The target is a catechol 2,3-dioxygenase-like lactoylglutathione lyase family enzyme from Actinomycetospora.

Target sequence: MTSTDSRPAFGGFHHVAVTASDVETSVAWYQRVFGMDRLPPRFPHHGPDAKGYATVLVEPETGMCLAVEHHPDNDGVPADELRCGVDHIAFAMVSRDAMDSWASWLDSLGIAHSGVVDATDPAPYSALVFRDPDNVQLELFHMDQG

Starting minibinder: RRAMSFAFLMSLAKYLASLSGGSSNEVIEEQMKREGVPDDLDEFIKWLRERLNSDDITEDERALFKFLLKKALEKRRARQ

Predicted complex (target, then binder):
């Protein structure tokens, strides 16, 4: 690492982790919604006092990686974006038409969502929000920049 | 015996997507190159078979390699 020139290179997001009150429920939910593959091993937490693990999901077309985290001491309180932390996770949509297709997909699964919201300020974009089983805010996002 | 880290196992699973036309990640690709993991789907299948024939992999590594081999064979078949 050079200490005098500029920020070292990095590769962007490697994975995202969400804490689940019930790992198996959340894993099944993410598999059903996103078509993710569950990796066979459990991934233990690091550290001398760590007692939890992750179940890791990888979406086979995109390589998107999501860790569903088990903490034995989790108190079951749902996510609340009004508390400081991660507010939401946004997923890229390839087109505006994909937004409508995903709304229909979520409807077919019986999953509540906002519907597609189109906005124009500061630039045209579309968003659709919904929740995972622990109320983590998820967003489908499309912005056509040319 | 040198067990692979769990972080590396996660990266290996993500890497399979890039070999079949999915998104690529320069950091993961560089890591795989350093570890001698092939950058071609057919060679990756051979690499997995060699790992599965090794006496010195952990049960977790064996489970992952079997899973990845199945997925890699499916992707190769779909390429046809």
């Amino acid at each position: 690492m050079t200490s005098t020139d500029s920020r070292p290179a990095f590769g962007g997001f490697h994975h995202v982790a969400v804490t689940a009150s019930d790992v198996e429920t959340s894993v099944a939910w993410y598999q059903r919604v996103f078509g993710m593959d569950r990796l066979p091993p459990r991934f233990p937490h690091h550290g001398p006092d760590a007692k939890g693990y992750a179940t890791v999901l990888v979406e086979p077309e995109t390589g998107m990686c999501l860790a569903v985290e088990h903490h034995p001491d989790n108190d079951g309180v749902p996510a609340d974006e009004l508390r400081c932390g991660v507010d939401h996770i946004a997923f890229a949509m390839v087109s505006r038409d994909a937004m409508d297709s995903w709304a229909s997909w979520l409807d077919s699964l019986g999953i509540a969502h906002s519907g597609v919201v189109d906005a124009t300020d500061p630039a045209p974009y579309s968003a659709l929000v919904f929740r995972d089983p622990d109320n983590v805010q998820l967003e489908l996002f499309h912005m056509d920049q040319g | 015996r040198r067990a692979m880290s769990f972080a590396f196992l996660m990266s290996l699973a993500k890497y399979l997507a890039s070999l079949s036309g999915g998104s690529s990640n320069e950091v993961i690709e560089e890591q795989m190159k350093r570890e001698g993991v092939p950058d071609d789907l057919d060679e990756f299948i051979k690499w997995l078979r060699e790992r599965l024939n090794s006496d010195d992999i952990t049960e977790d590594e064996r489970a992952l390699f079997k899973f990845l081999l199945k997925k890699a064979l499916e992707k190769r078949r779909a390429r046809q």

All structures and binding outcomes here are computational predictions, and none has been measured.

The first round makes L64M in the binder's fourth helix, and predicted binding is improved. Leucine lay against the target's Leu39 and Pro41, while methionine rests on Leu39 alone. Its flexible chain may fit this nonpolar surface more comfortably. The variant becomes the parent sequence.

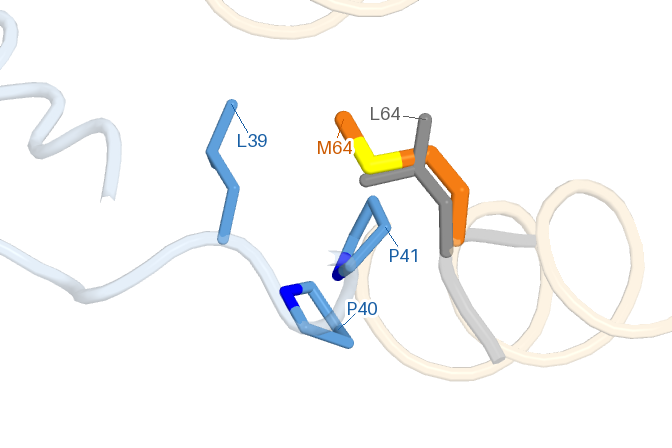
L64M beside target Leu39, Pro40 and Pro41, with the old side chain in gray, the new one in orange and target residues in blue. These views use one predicted model apiece and draw its polar contacts as dashes; the text counts only contacts that most of the models share.

Next come S11D, E29A and E59D, which leave predicted binding essentially unchanged. In the binder's first helix, Asp11 hydrogen-bonds to target His14 just as serine did, and positions 29 and 59 have no lasting contact with the target. The parent sequence stays.

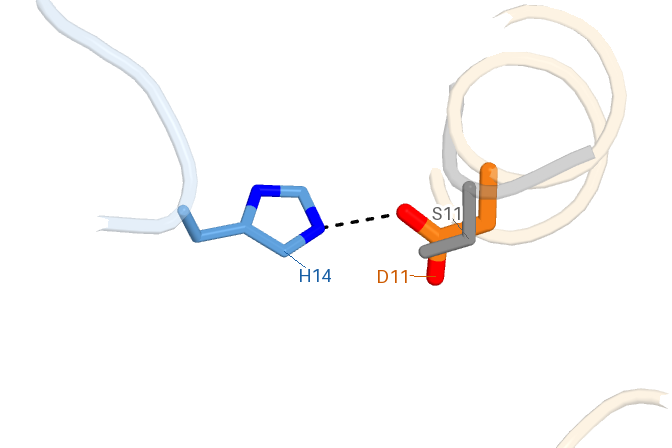
S11D next to target His14.

Round three combines A7S, K14G, S23R and K71N, and is expected to reduce affinity. Binder Lys14 hydrogen-bonded to the target backbone at His14 and Gly63, and binder Lys71 formed a salt bridge with target Asp37. Glycine and asparagine hardly reach the target, so either loss could be responsible. The mutations are dropped.

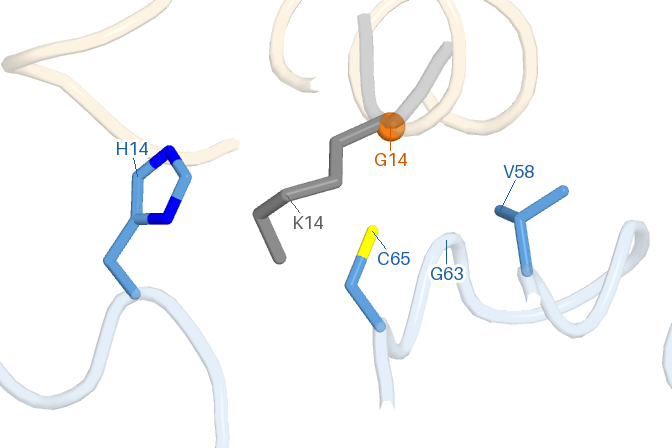
K14G among target His14, Val58, Gly63 and Cys65.

With A13E, A63K, K71Q and K75E, the binder is far less likely to bind, by the model. No reliable bound arrangement emerges, and the set is discarded. Binder Ala13 sat against target Leu39 and Val58, and binder Ala63 against target Pro40, so long charged replacements plausibly crowd these nonpolar spots. Removing the lysines may hurt too.

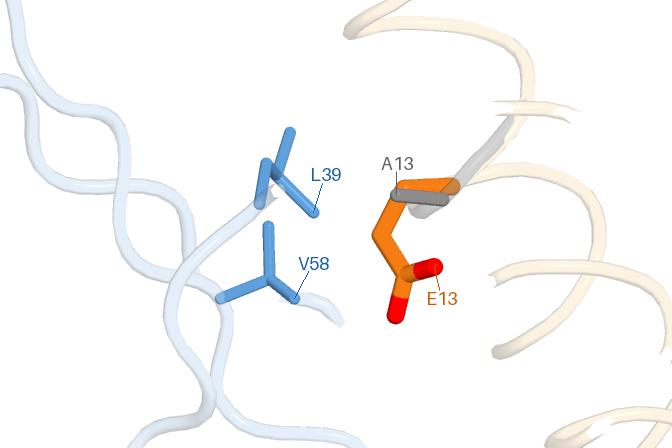
A13E with target Leu39 and Val58.

Round five brings L9M, S11D, S18V and E59D, a set predicted to be advantageous. Binder Met9 reaches target Phe43, which leucine no longer held in the parent sequence, while binder Val18 makes no steady contact. Binder Ser23 also gains a hydrogen bond to the backbone of target Thr62. Since S11D and E59D were part of a neutral set earlier, methionine against the aromatic ring is a plausible cause, though it is not isolated. All four carry forward.

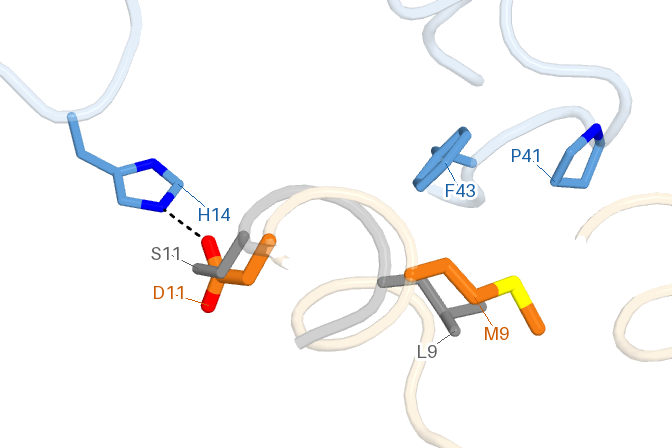
L9M and S11D with target His14, Pro41 and Phe43.

F6N, A63I and F67R follow, and predicted binding is sharply reduced. Binder Phe6 covered the target's Pro41, Phe43 and Pro44, and asparagine loses Pro44. Binder Phe67 lay across target Asp37, Leu39 and Pro40, whereas arginine offers a hydrogen bond to the backbone of target Arg38. Polar groups seem a poor exchange for broad rings along this loop. None is kept.

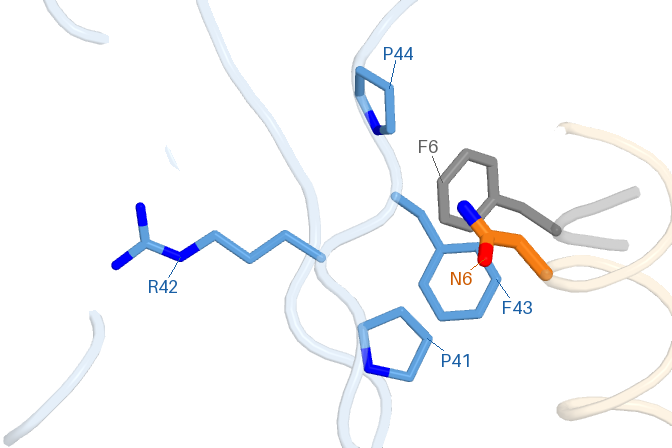
F6N beside the target loop from Pro41 to Pro44.

On its own, D60S is predicted to be damaging. Binder Asp60 leans on target Pro41, which the shorter serine only grazes. Lost reach is a likely reason, although the lost charge could also matter. Aspartate stays.

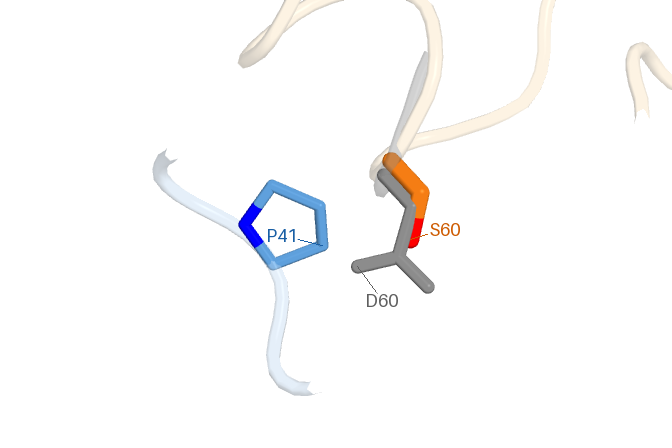
D60S next to target Pro41.

Round eight tries M9G, M10A, A63S and M64D, and is expected to reduce affinity greatly. The model cannot place this binder with confidence. In the parent sequence, which is retained, Met10 nestles among target His14, His15, Phe43, Val56 and Cys65. Removing it along with two other methionines probably strips out much of the nonpolar interface.

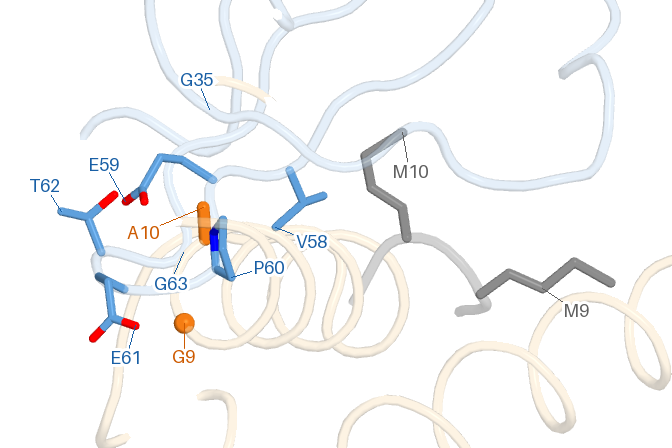
M10A and M9G, with the variant laid onto the earlier design's pose, shown with target Gly35 and Val58 through Gly63.

The combination of F6Y, S24D and E29A is expected to enhance affinity. Binder Tyr6 keeps the ring's contacts with target Pro41, Phe43 and Pro44, and binder positions 24 and 29 have no stable contact before or after. The contacts do not explain the gain. All three join the parent sequence.

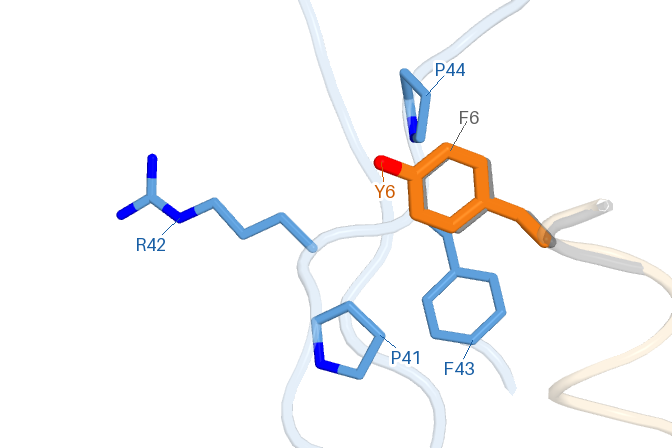
F6Y beside the target loop from Pro41 to Pro44.

V27I, in the binder's second helix, is predicted to be tolerated. Both side chains merely brush target Gly11, so the extra carbon apparently adds little. The parent sequence keeps valine.

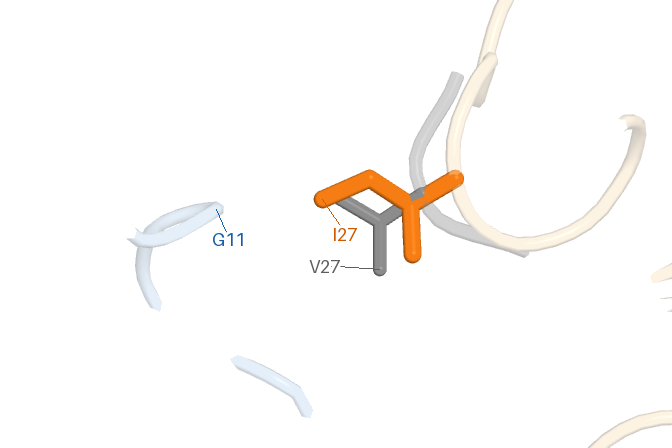
V27I near target Gly11.

Round eleven tests K14Y, and predicted binding is reduced. Tyrosine rests on target Gly63 but loses lysine's hydrogen bonds to the target backbone at His14 and Gly63, as well as its packing against His14 and Cys65. A slender chain ending in an amine probably suits backbone oxygens better than a rigid ring does. Lysine remains.

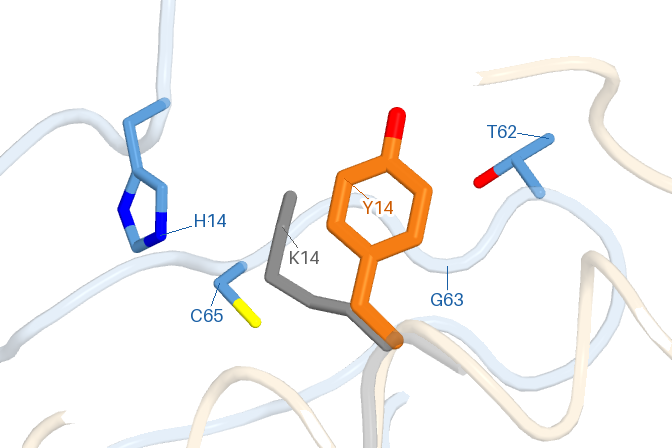
K14Y among target His14, Thr62, Gly63 and Cys65.

M64L, F67W and K75V make the design less likely to bind, by the model. Binder Trp67 preserves phenylalanine's contacts and adds target Val58. However, binder Leu64 lets go of target Leu39, consistent with the first round. Binder Val75 also gives up lysine's salt bridge to target Glu61 and its hydrogen bond to the backbone of target Pro60. These losses may explain the result, and the set is dropped.

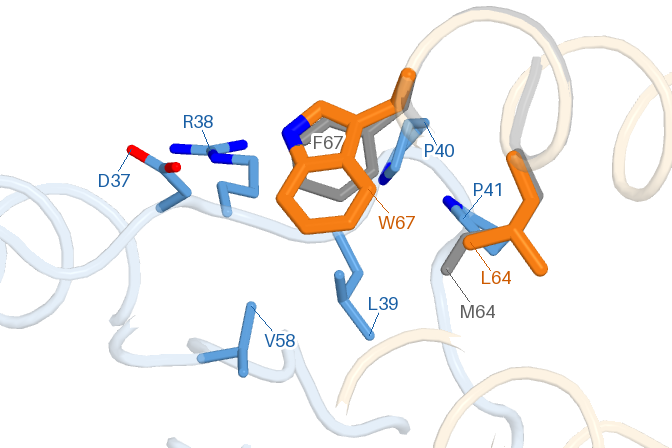
F67W and M64L with target Asp37 through Pro41 and Val58.

Together, D11N, V27I and M64P are predicted to be severely damaging. Binder Asn11 still hydrogen-bonds to target His14, and V27I was tolerated alone, so suspicion falls on proline, which tends to distort helices. Binder position 64 shifts from target Leu39 to Pro40 and Pro41, while binder Tyr6 slips off target Pro41 and Pro44. The parent sequence stands.

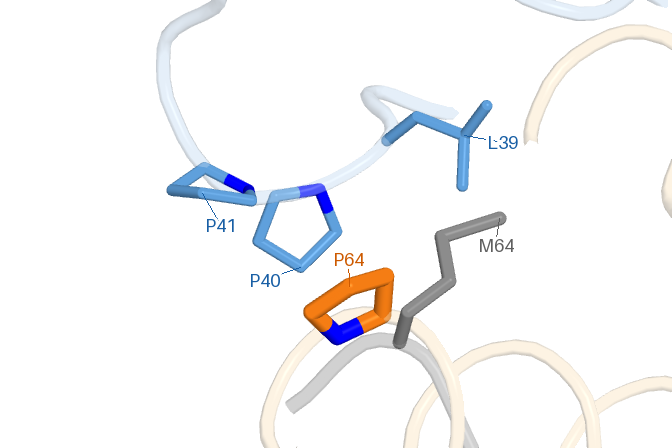
M64P beside target Leu39, Pro40 and Pro41.

Round fourteen introduces D11Q, S23D and F67S, and predicted binding is greatly reduced. Binder Gln11 maintains the hydrogen bond to target His14, but binder Ser67 touches only target Pro40, leaving Asp37 and Leu39. As in round six, losing this ring is a likely contributor, though neither round isolates it. Nothing carries forward.

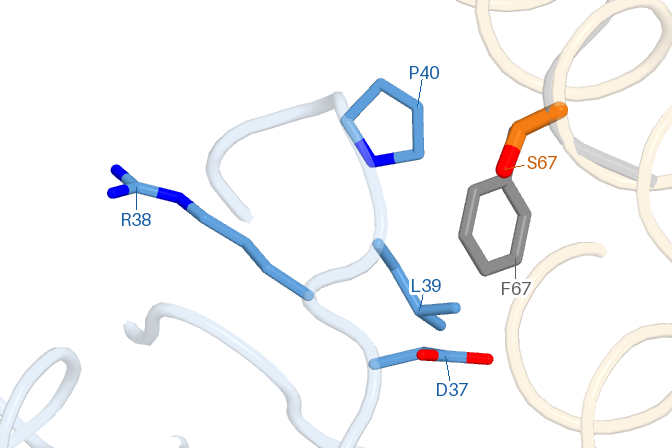
F67S with target Asp37 through Pro40.

A17N, D60V and K71N are expected to reduce affinity steeply. Binder Asn17 gains hydrogen bonds to the target backbone at Pro60 and Glu61, and binder Val60 still meets target Pro41. Yet the salt bridges to target Asp37 and Glu61 both disappear, which may outweigh the new bonds. The mutations are set aside.

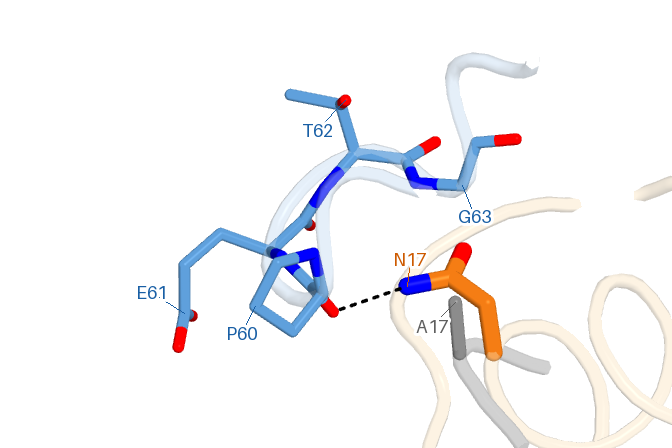
A17N beside the target stretch from Pro60 to Gly63.

With Y6F, M10R and K71R, predicted binding is reduced. Binder Phe6 and Arg71 preserve their predecessors' contacts, while binder Arg10 trades target His15 for Leu39. Placing a charge in that largely nonpolar site may be costly, although undoing F6Y could also contribute. The parent sequence is retained.

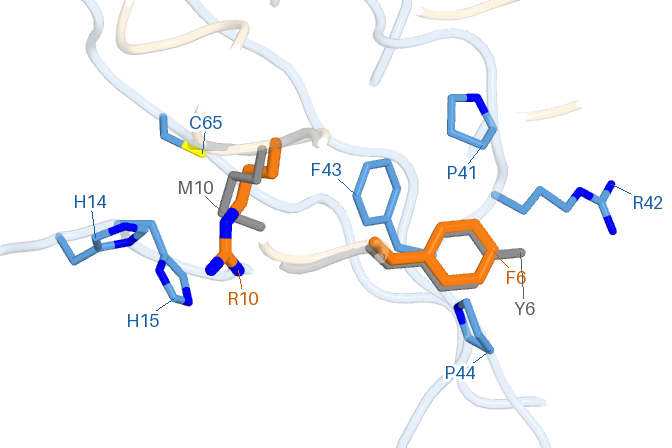
M10R and Y6F with target His14, His15, Pro41 through Pro44 and Cys65.

The best design overall comes from round nine. It carries F6Y, L9M, S11D, S18V, S24D, E29A, E59D and L64M, and its predicted binding is much improved over the start, with a confidently modelled interface.

Final sequence: RRAMSYAFMMDLAKYLAVLSGGSDNEVIAEQMKREGVPDDLDEFIKWLRERLNSDDITDDERAMFKFLLKKALEKRRARQ

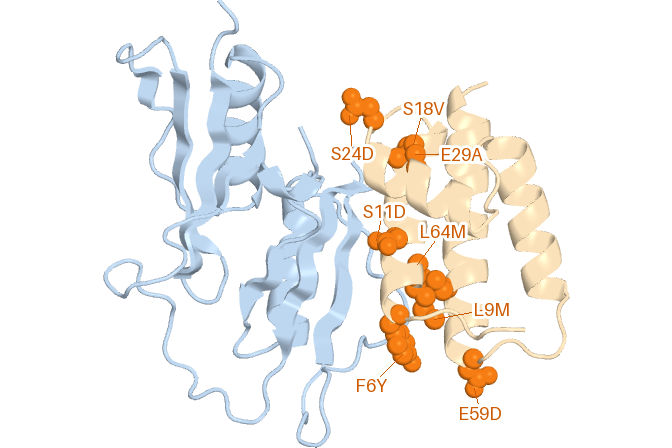
The whole final complex, with the target in pale blue, the binder in pale orange and side chains that differ from the start as orange spheres.

The predictions favor a binder whose first and fourth helices cover the target's loop from Leu39 to Pro44 and its neighbors with mostly nonpolar side chains. On the binder, that means aromatic rings at 6 and 67, methionines at 9, 10 and 64, and probably small residues at 13 and 63. Among polar positions, they favor Lys14 for reaching the target backbone, Asp60 against target Pro41, and positive charges at 71 and 75 facing target Asp37 and Glu61. Binder position 11 accepts serine or aspartate as a partner for target His14.

The predictions disfavor shrinking the rings and methionines, putting charge into nonpolar contacts, placing proline in the fourth helix and giving up the salt bridges. Most of those warnings come from combined mutations, so the clearest evidence for individual binder residues is for Lys14, Asp60 and Met64.